The binder covered a patch of the DUF4440 domain-containing protein from Mammaliicoccus where helices near the start of the chain lay beside strands and loops from farther along. Hydrophobic and charged side chains were intermingled across this surface. The binder was a nanobody, which reached the patch mainly through its three variable loops, CDR1, CDR2 and CDR3. Every structure and effect described here was computed, and none was measured.

Target sequence: MTFIKQQFYELEISHLNANNREDKDIILNLLDENFKEIGKSGKIIKKSDIENNSLHTFEYKISEFVTEKIQKGIVLVTYKLFNETDNVTTNRSTLWIRKNSEWKMRFHQGTII

Starting nanobody: EVQLLESGGGEVQPGGSLRLSCAASGFTVTINIMSWYRQAPGKQREWVSEILIGGSTKYAESVKGRFTISRDNAKNTLYLQMSSLRAEDTAVYYCAKVEVIDEDDLEFHWGQGTLVTVKP

Predicted structure:
């Protein structure tokens, strides 16, 4: 795995990590202030919704992990996520933007397969 | 603004221990690649240890088994626990935030360093 691909893999893992999802400070620091998610139900989730609600934790396997540099400071990530807790598989997409010497999650979407 | 402040350096006898700290501000330690480097008098700065975003750690062969890198999210602080110190460990120790911008483009942010002296 290339250095830049490994970095984004670890950033996606930080977003999915159970401990980080229980202690939301790490998750909130990962998100851009204009973050938006479209959940697998189709519901739109904003950063403020994350601030005000509990996050689910789960066990998972990642496959088909791909990074694509859209332009300097903008990376699209896609992967397949098998949620071992509920046996649901989704295709995931994440848009990462570079801000203030950090990569921030700008957009995330999960779609049930 | 990214800032890194090292502390915990000092004089120690051979075989002794020190814990270095690197207080970070302007970014989150646990979602960035963090490293320790050191520079002995008259030598080039050399890599000592790193902790990856996912928590994996790596060490230079010369310190493996004696040094432990760790981090604390609540304090936004990186640590280097040094034990079994030797004269050749005498150096200024630097904390670094490392960002992979592209395959061939790394960005480093450095602290100002903390001096570790192991007495002969």
């Amino acid at each position: 795995m290339t250095f830049i691909k490994q970095q984004f893999y670890e950033l996606e893992i930080s977003h999915l990590n159970a401990n980080n999802r229980e202690d939301k400070d790490i998750i909130l620091n990962l998100l851009d202030e204009n973050f938006k998610e479209i959940g697998k139900s189709g519901k739109i989730i904003k950063k403020s919704d994350i601030e005000n609600n509990s996050l689910h934790t789960f066990e998972y396997k990642i496959s088909e992990f791909v990074t694509e540099k859209i332009q300097k400071g903008i990376v699209l990530v896609t992967y397949k996520l098998f949620n071992e807790t509920d046996n649901v598989t989704t295709n995931r997409s994440t848009l990462w933007i570079r801000k203030n010497s950090e990569w921030k999650m700008r957009f995330h979407q999960g779609t049930i397969i | 603004e990214v800032q890194l402040l090292e502390s915990g350096g000092g004089e120690v006898q051979p075989g002794g221990s020190l814990r270095l700290s690197c207080a970070a501000s302007g970014f989150t330690v646990t979602i960035n690649i963090m490293s320790w480097y050191r520079q002995a008098p008259g030598k080039q700065r050399e890599w000592v240890s790193e902790i990856l975003i996912g928590g994996s750690t790596k060490y230079a062969e010369s310190v493996k088994g004696r040094f432990t890198i760790s981090r604390d999210n609540a304090k936004n602080t990186l640590y280097l626990q040094m034990s079994s110190l030797r004269a050749e460990d005498t150096a200024v120790y630097y904390c670094a935030k490392v960002e992979v911008i592209d395959e061939d483009d790394l960005e480093f942010h450095w602290g100002q360093g903390t001096l570790v002296t192991v007495k002969p």

Numbering ran sequentially along each chain, without an antibody scheme. In the starting model, CDR1 met target N29, L30 and E102, and CDR2 met target E10 and L11. CDR3 stretched from the target's N-terminus across to its K69, R98, S101 and W103. Each round made mutations in the running best, initially the starting nanobody, and was judged against it.

Round 1 combined I to D at position 31 with D to W at position 102, and was predicted to be strongly deleterious. Binder I31 had rested against target N29 and L30, while binder D102 had formed a salt bridge with target K69. The variant could not be placed reliably, so its contacts were unknown. Putting a charge beside a leucine and removing an ion pair were both plausible costs.

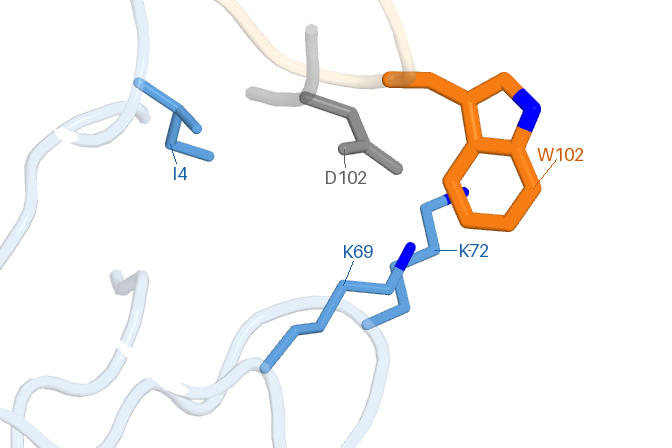
D to W at position 102 near target I4, K69 and K72, with the variant laid onto the earlier pose, the old side chain gray, the new one orange and target residues blue. Dashes in these pictures mark polar contacts in a single prediction; the text counts only contacts that most of the models share.

With N to V at position 32 and E to A at position 99, round 2 was predicted to bind far worse. Binder N32 had hydrogen-bonded to target E102, and binder E99 had paired with target R98 and hydrogen-bonded to target W103. No dependable pose emerged, and neither new side chain could have supplied those polar bonds.

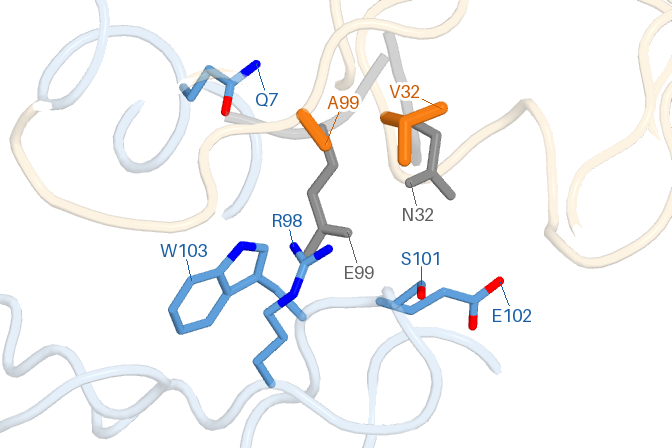
E to A at position 99 and N to V at position 32, with target R98, S101, E102 and W103.

Round 3 tried I to L at position 101 and D to E at position 102, which together were predicted to be deleterious. The glutamate kept the salt bridge to target K69, but leucine only grazed target I4 and R98, where isoleucine had leaned on the arginine. Although binder E103 gained contacts with target T2 and I4, binder V100 lost its backbone hydrogen bond to target W103, suggesting that the loop had shifted.

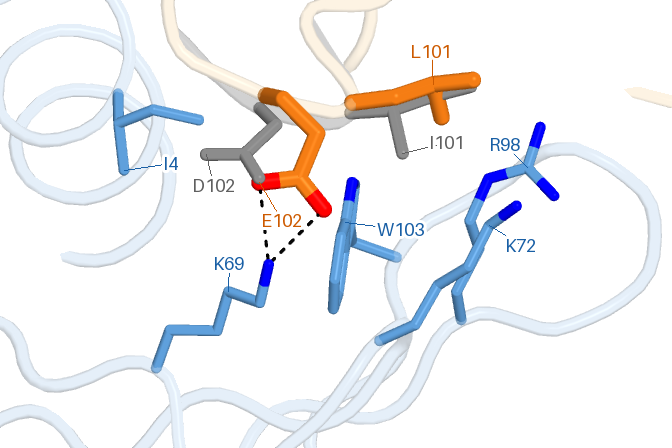
D to E at position 102 and I to L at position 101, with target I4, K69, R98 and W103.

In round 4, I to V at position 31 and I to M at position 53 were predicted to be highly deleterious. The isoleucines had lain against target N29 and L30, and target E10 and L11, respectively. Both replacements were hydrophobic, yet the variant's placement was uncertain, hinting that shape mattered at one or both sites.

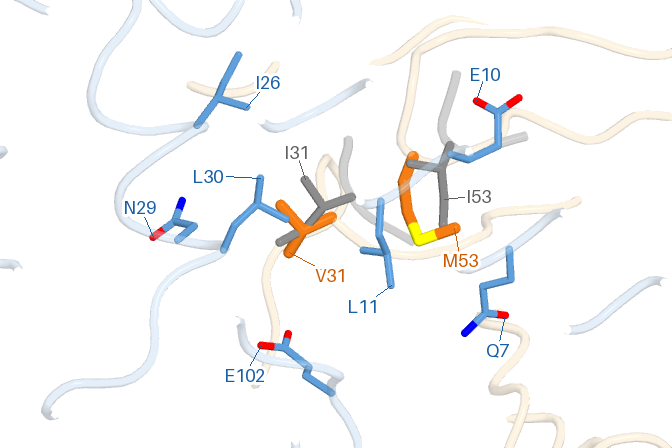
I to M at position 53 and I to V at position 31, near target E10, L11, N29 and L30.

The round 5 variant, carrying I to E at position 101 and E to S at position 107, was predicted to bind much worse. Both original residues had engaged target R98, the isoleucine by close contact and the glutamate by a salt bridge. Moving the negative charge along the loop apparently offered no substitute, though there was no trustworthy pose to inspect.

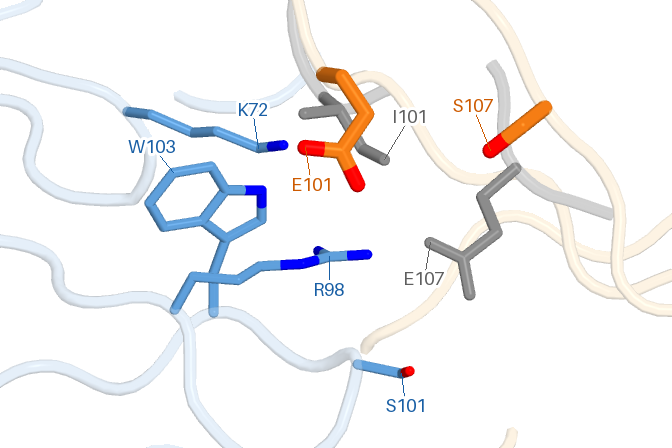
I to E at position 101 and E to S at position 107, with target K72, R98, S101 and W103.

Round 6 paired F to W at position 27 with G to D at position 54 and was predicted to be severely deleterious. Binder F27 had sat against target E102, and binder G54 had just reached target E10. The complex was not modelled with confidence. Aspartate may have repelled target E10, or the larger ring may have fitted poorly.

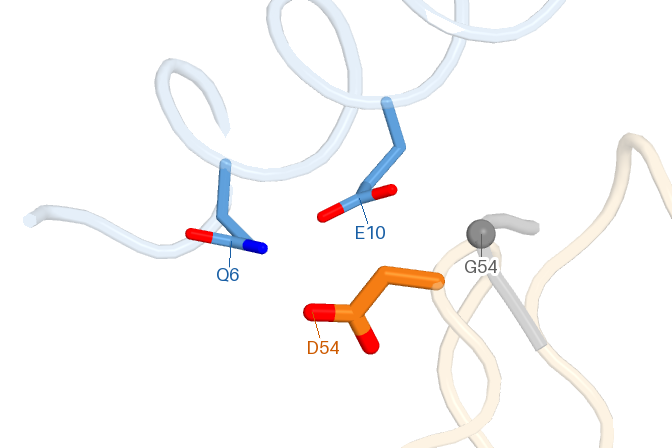
G to D at position 54, beside target Q6 and E10.

After F to Y at position 27 and E to Q at position 103 in round 7, the nanobody was predicted to bind far worse. The old residues had touched target E102 and T2, respectively. Adding a hydroxyl and removing a charge left no reliable pose, and the earlier contacts did not explain so large an effect.

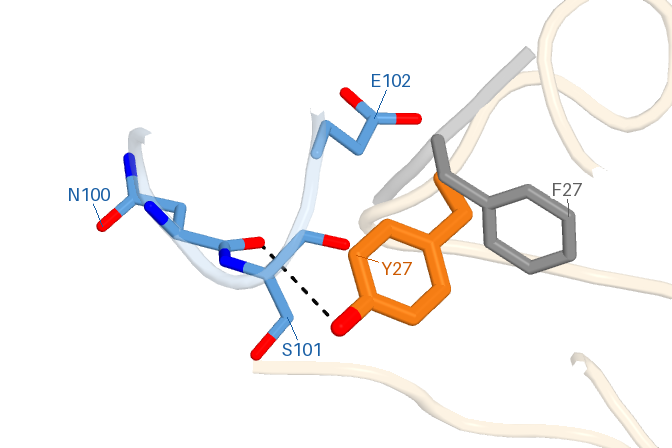
F to Y at position 27, beside target N100, S101 and E102.

Round 8 made D to M at position 102 and E to L at position 103, a combination predicted to be strongly deleterious. Hydrophobic side chains replaced the acids that had met target K69 and T2, and the binding arrangement became uncertain. This stretch of CDR3 probably benefited from negative charge, since methionine could not pair with a lysine as aspartate had.

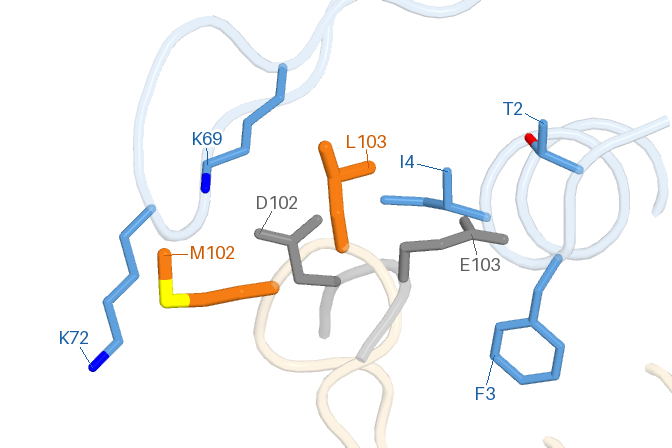
E to L at position 103 and D to M at position 102, with target T2, F3, I4, K69 and K72.

Round 9 combined E to L at position 99 with V to I at position 100 and was predicted to bind far better. Leucine gave up the salt bridge to target R98 and the hydrogen bond to target W103, but nestled against both, as well as target S101 and E102. Isoleucine retained valine's contacts with target F3, I4 and Q7 and its backbone hydrogen bonds to target Q7 and W103. Elsewhere, binder I33 reached target Q7, and binder E107 hydrogen-bonded to target S101.

Charged side chains have nonpolar stems, and burying a carboxylate means stripping away its water, so leucine may have suited this site despite the neighbouring arginine. Neither mutation was tested alone, and both entered the running best.

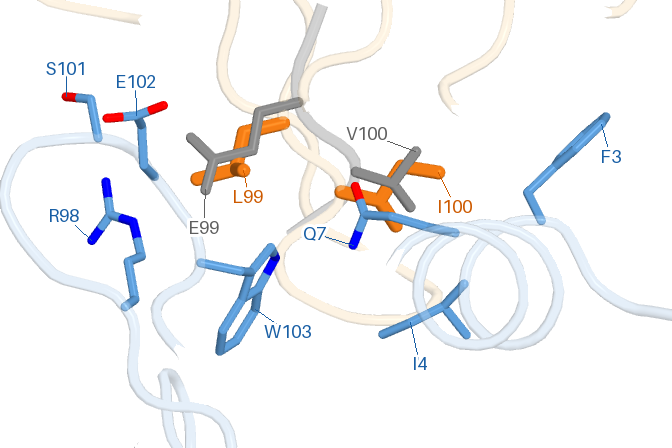
E to L at position 99 and V to I at position 100, among target F3, I4, Q7, R98 and W103.

In round 10, L to M at position 52 and L to D at position 99 were predicted to be deleterious. Methionine only brushed target E10, on which leucine had rested. Aspartate formed a salt bridge with target R98 but lost target S101, E102 and W103, while binder I100 loosened from target F3 and Q7. The ion pair seemed a poor exchange for broader contact.

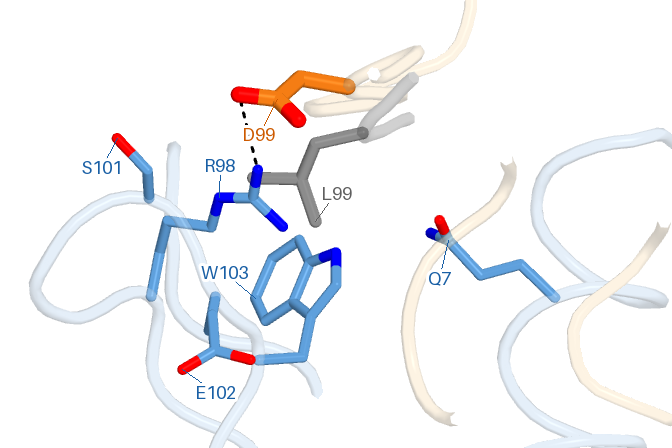
L to D at position 99, with target Q7, R98, S101, E102 and W103.

I to G at position 31 and I to S at position 100 came in round 11, whose variant was predicted to bind much worse. The mutations removed hydrophobic bulk that had covered target N29 and L30 on one side and target F3, I4 and Q7 on the other. No convincing pose remained, consistent with either isoleucine or both serving as anchors.

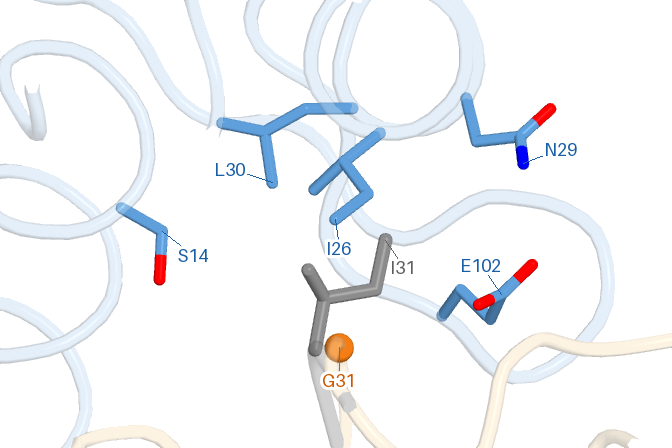
I to G at position 31, with the variant laid onto the earlier pose near target I26, N29 and L30.

Round 12 introduced F to G at position 27 and G to A at position 54, and was predicted to be highly deleterious. Alanine kept glycine's backbone hydrogen bond to target E10 and added close contact there. At position 27, contact with target E102 nearly vanished. Binder K97 gained a salt bridge to that glutamate, while binder T28 lost its hydrogen bond to target N29. The missing ring seemed the likelier cause.

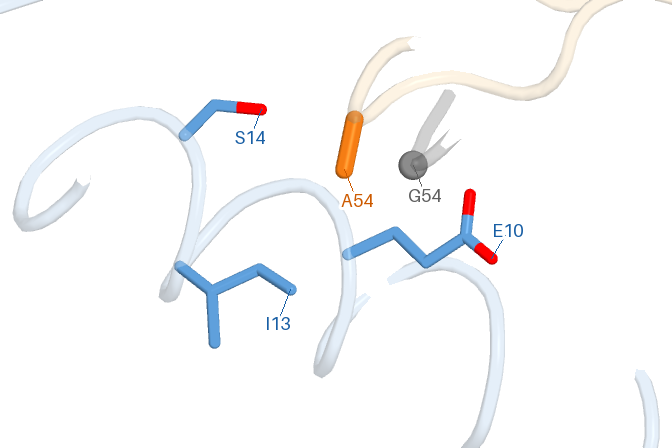
G to A at position 54, beside target E10, I13 and S14.

With I to T at position 33 and D to S at position 102, round 13 was predicted to bind far worse. Threonine made no lasting contact where isoleucine had met target Q7. Aspartate had formed salt bridges with target K69 and K72 in the running best, whereas serine merely skimmed target I4 and K69. Either loss could have mattered.

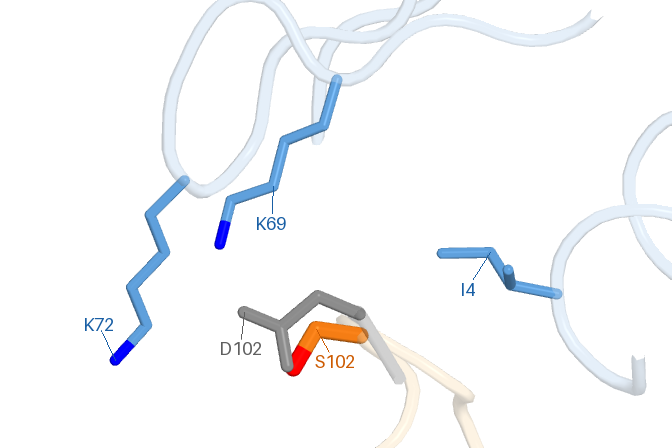
D to S at position 102, near target I4, K69 and K72.

Round 14 brought L to Q at position 99 and I to L at position 101, a pair predicted to be strongly deleterious. Glutamine hydrogen-bonded to target R98 and the backbone of target S101, but lacked leucine's contact with target W103. Binder residue 101 stayed against target R98 and lost target K72. The new hydrogen bonds apparently did not repay the lost contact.

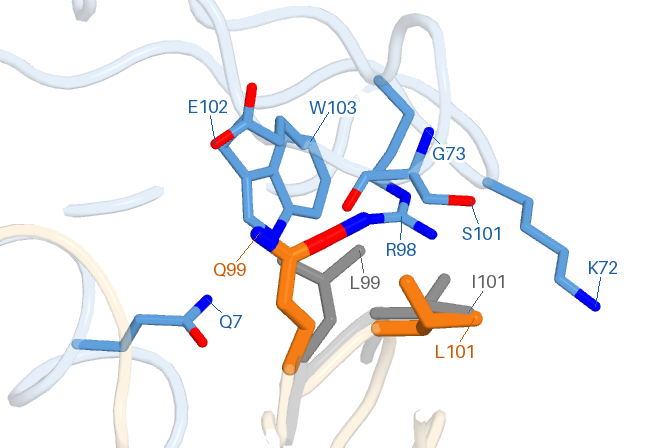
L to Q at position 99 and I to L at position 101, with target K72, R98, S101 and W103.

For round 15, L to I at position 99 and I to V at position 100 gave a design predicted to bind worse. Valine preserved the contacts at position 100, but isoleucine at 99 held only target S101, losing target R98, E102 and W103. This suggested that hydrophobicity was not enough, and that branching close to the backbone fitted the site less well.

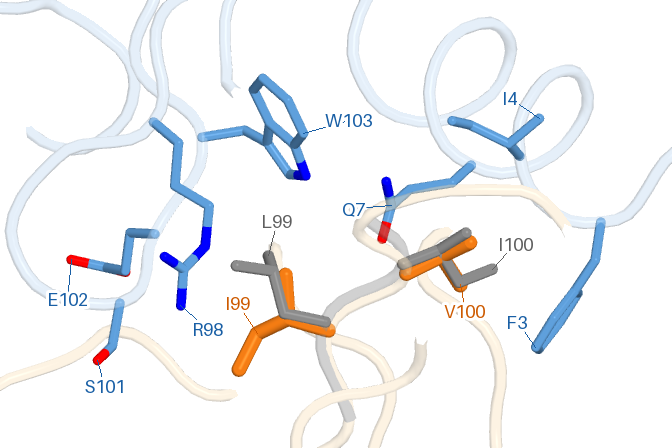
I to V at position 100 and L to I at position 99, among target F3, Q7, R98, S101 and W103.

In round 16, L to E at position 99 and I to L at position 101 were predicted to be severely deleterious. Glutamate recovered its bonds to target R98 and W103 but lacked leucine's contacts with target S101 and E102. Binder residues 101 and 105 both let go of target K72, and binder I100 lost its backbone hydrogen bond to target W103. A polar residue at 99 again seemed to seat the loop less well.

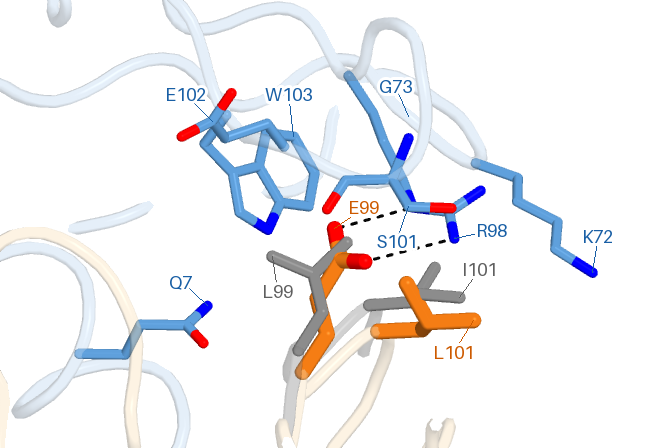
L to E at position 99 and I to L at position 101, with target K72, R98, E102 and W103.

Round 17 paired I to L at position 101 with E to D at position 103 and was predicted to be beneficial. Leucine settled against target W103, where isoleucine had met target K72 and R98. Glutamate had scarcely reached target I4, but aspartate lay against target T2 and hydrogen-bonded to the backbone of target F3 and I4.

Those residues began a helix, where free backbone NH groups are natural partners for a carboxylate. Such capping was a plausible source of the gain, although the leucine's share was not isolated. Both mutations joined the running best.

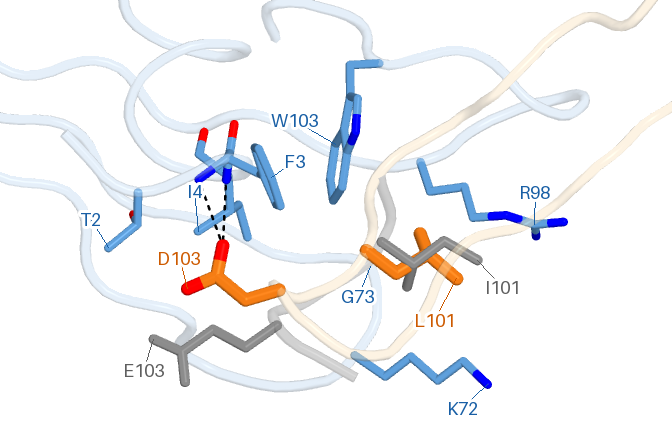
I to L at position 101 and E to D at position 103, with target T2, F3, I4, R98 and W103.

The round 18 variant, with L to I at position 52 and D to T at position 103, was predicted to bind much worse. Isoleucine touched target E10 more fully than leucine had, but binder I53 lost its backbone hydrogen bond there. Threonine left the helix tip and only grazed target K69. Binder D102 found new partners while binder L101 lost target W103, suggesting that CDR3 had rearranged without the cap.

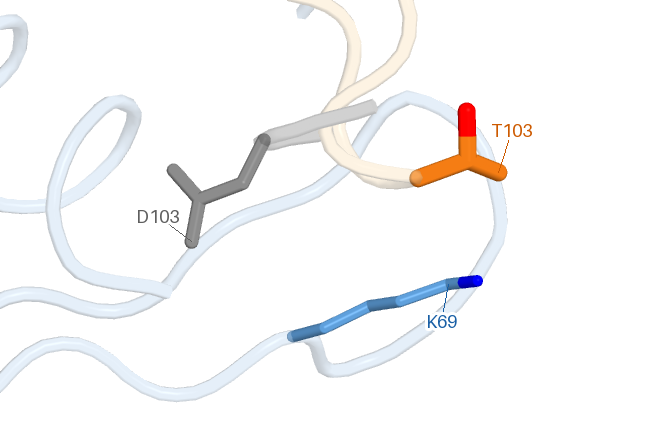
D to T at position 103 near target K69, with the old binder laid onto the new pose.

Round 19 tried T to L at position 28 and D to E at position 103, and was predicted to be roughly neutral. Leucine lay against target I26 and N29, without the hydrogen bonds that threonine had made to target N29 and E102. Glutamate kept the helix cap and added a hydrogen bond to target T2, so either acid appeared able to serve here. Gains and losses may have balanced, and the running best was retained.

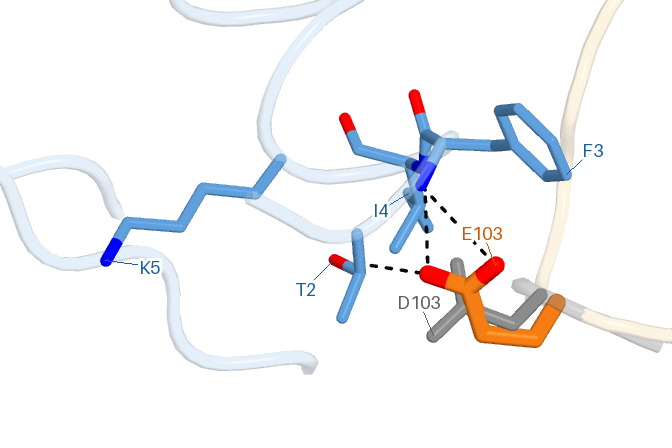
D to E at position 103, beside target T2, F3, I4 and K5.

The best design overall came from round 17 and was predicted to bind far better than the start. It carried E to L at position 99, V to I at position 100, I to L at position 101 and E to D at position 103, all in CDR3.

Final nanobody: EVQLLESGGGEVQPGGSLRLSCAASGFTVTINIMSWYRQAPGKQREWVSEILIGGSTKYAESVKGRFTISRDNAKNTLYLQMSSLRAEDTAVYYCAKVLILDDDDLEFHWGQGTLVTVKP

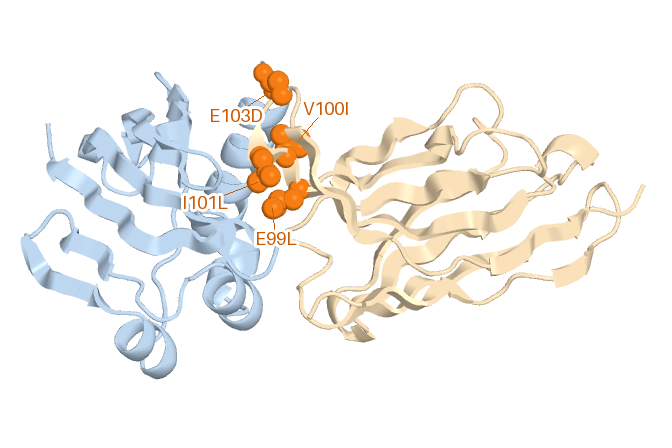
The whole final complex, with the target pale blue, the binder pale orange and side chains that differ from the start as orange spheres.

Against this target, the predictions favored a CDR3 with a hydrophobic stretch followed by acids. Leucine at binder position 99 fitted among target R98, S101, E102 and W103, isoleucine at 100 covered target F3, I4 and Q7, and leucine at 101 met target W103. A carboxylate at binder position 103 capped the target's first helix, while binder D102, D105 and E107 paired with target K69, K72 and R98, respectively. In the other loops, the predictions favored keeping binder F27, N32 and G54 and the isoleucines at 31, 33 and 53.

Because mutations came in pairs, each single-position preference remained an inference. The predictions argued against a small, polar or beta-branched residue at binder position 99, against shrinking the hydrophobic side chains at 27, 31 and 100, and against removing the negative charge at 102, 103 or 107.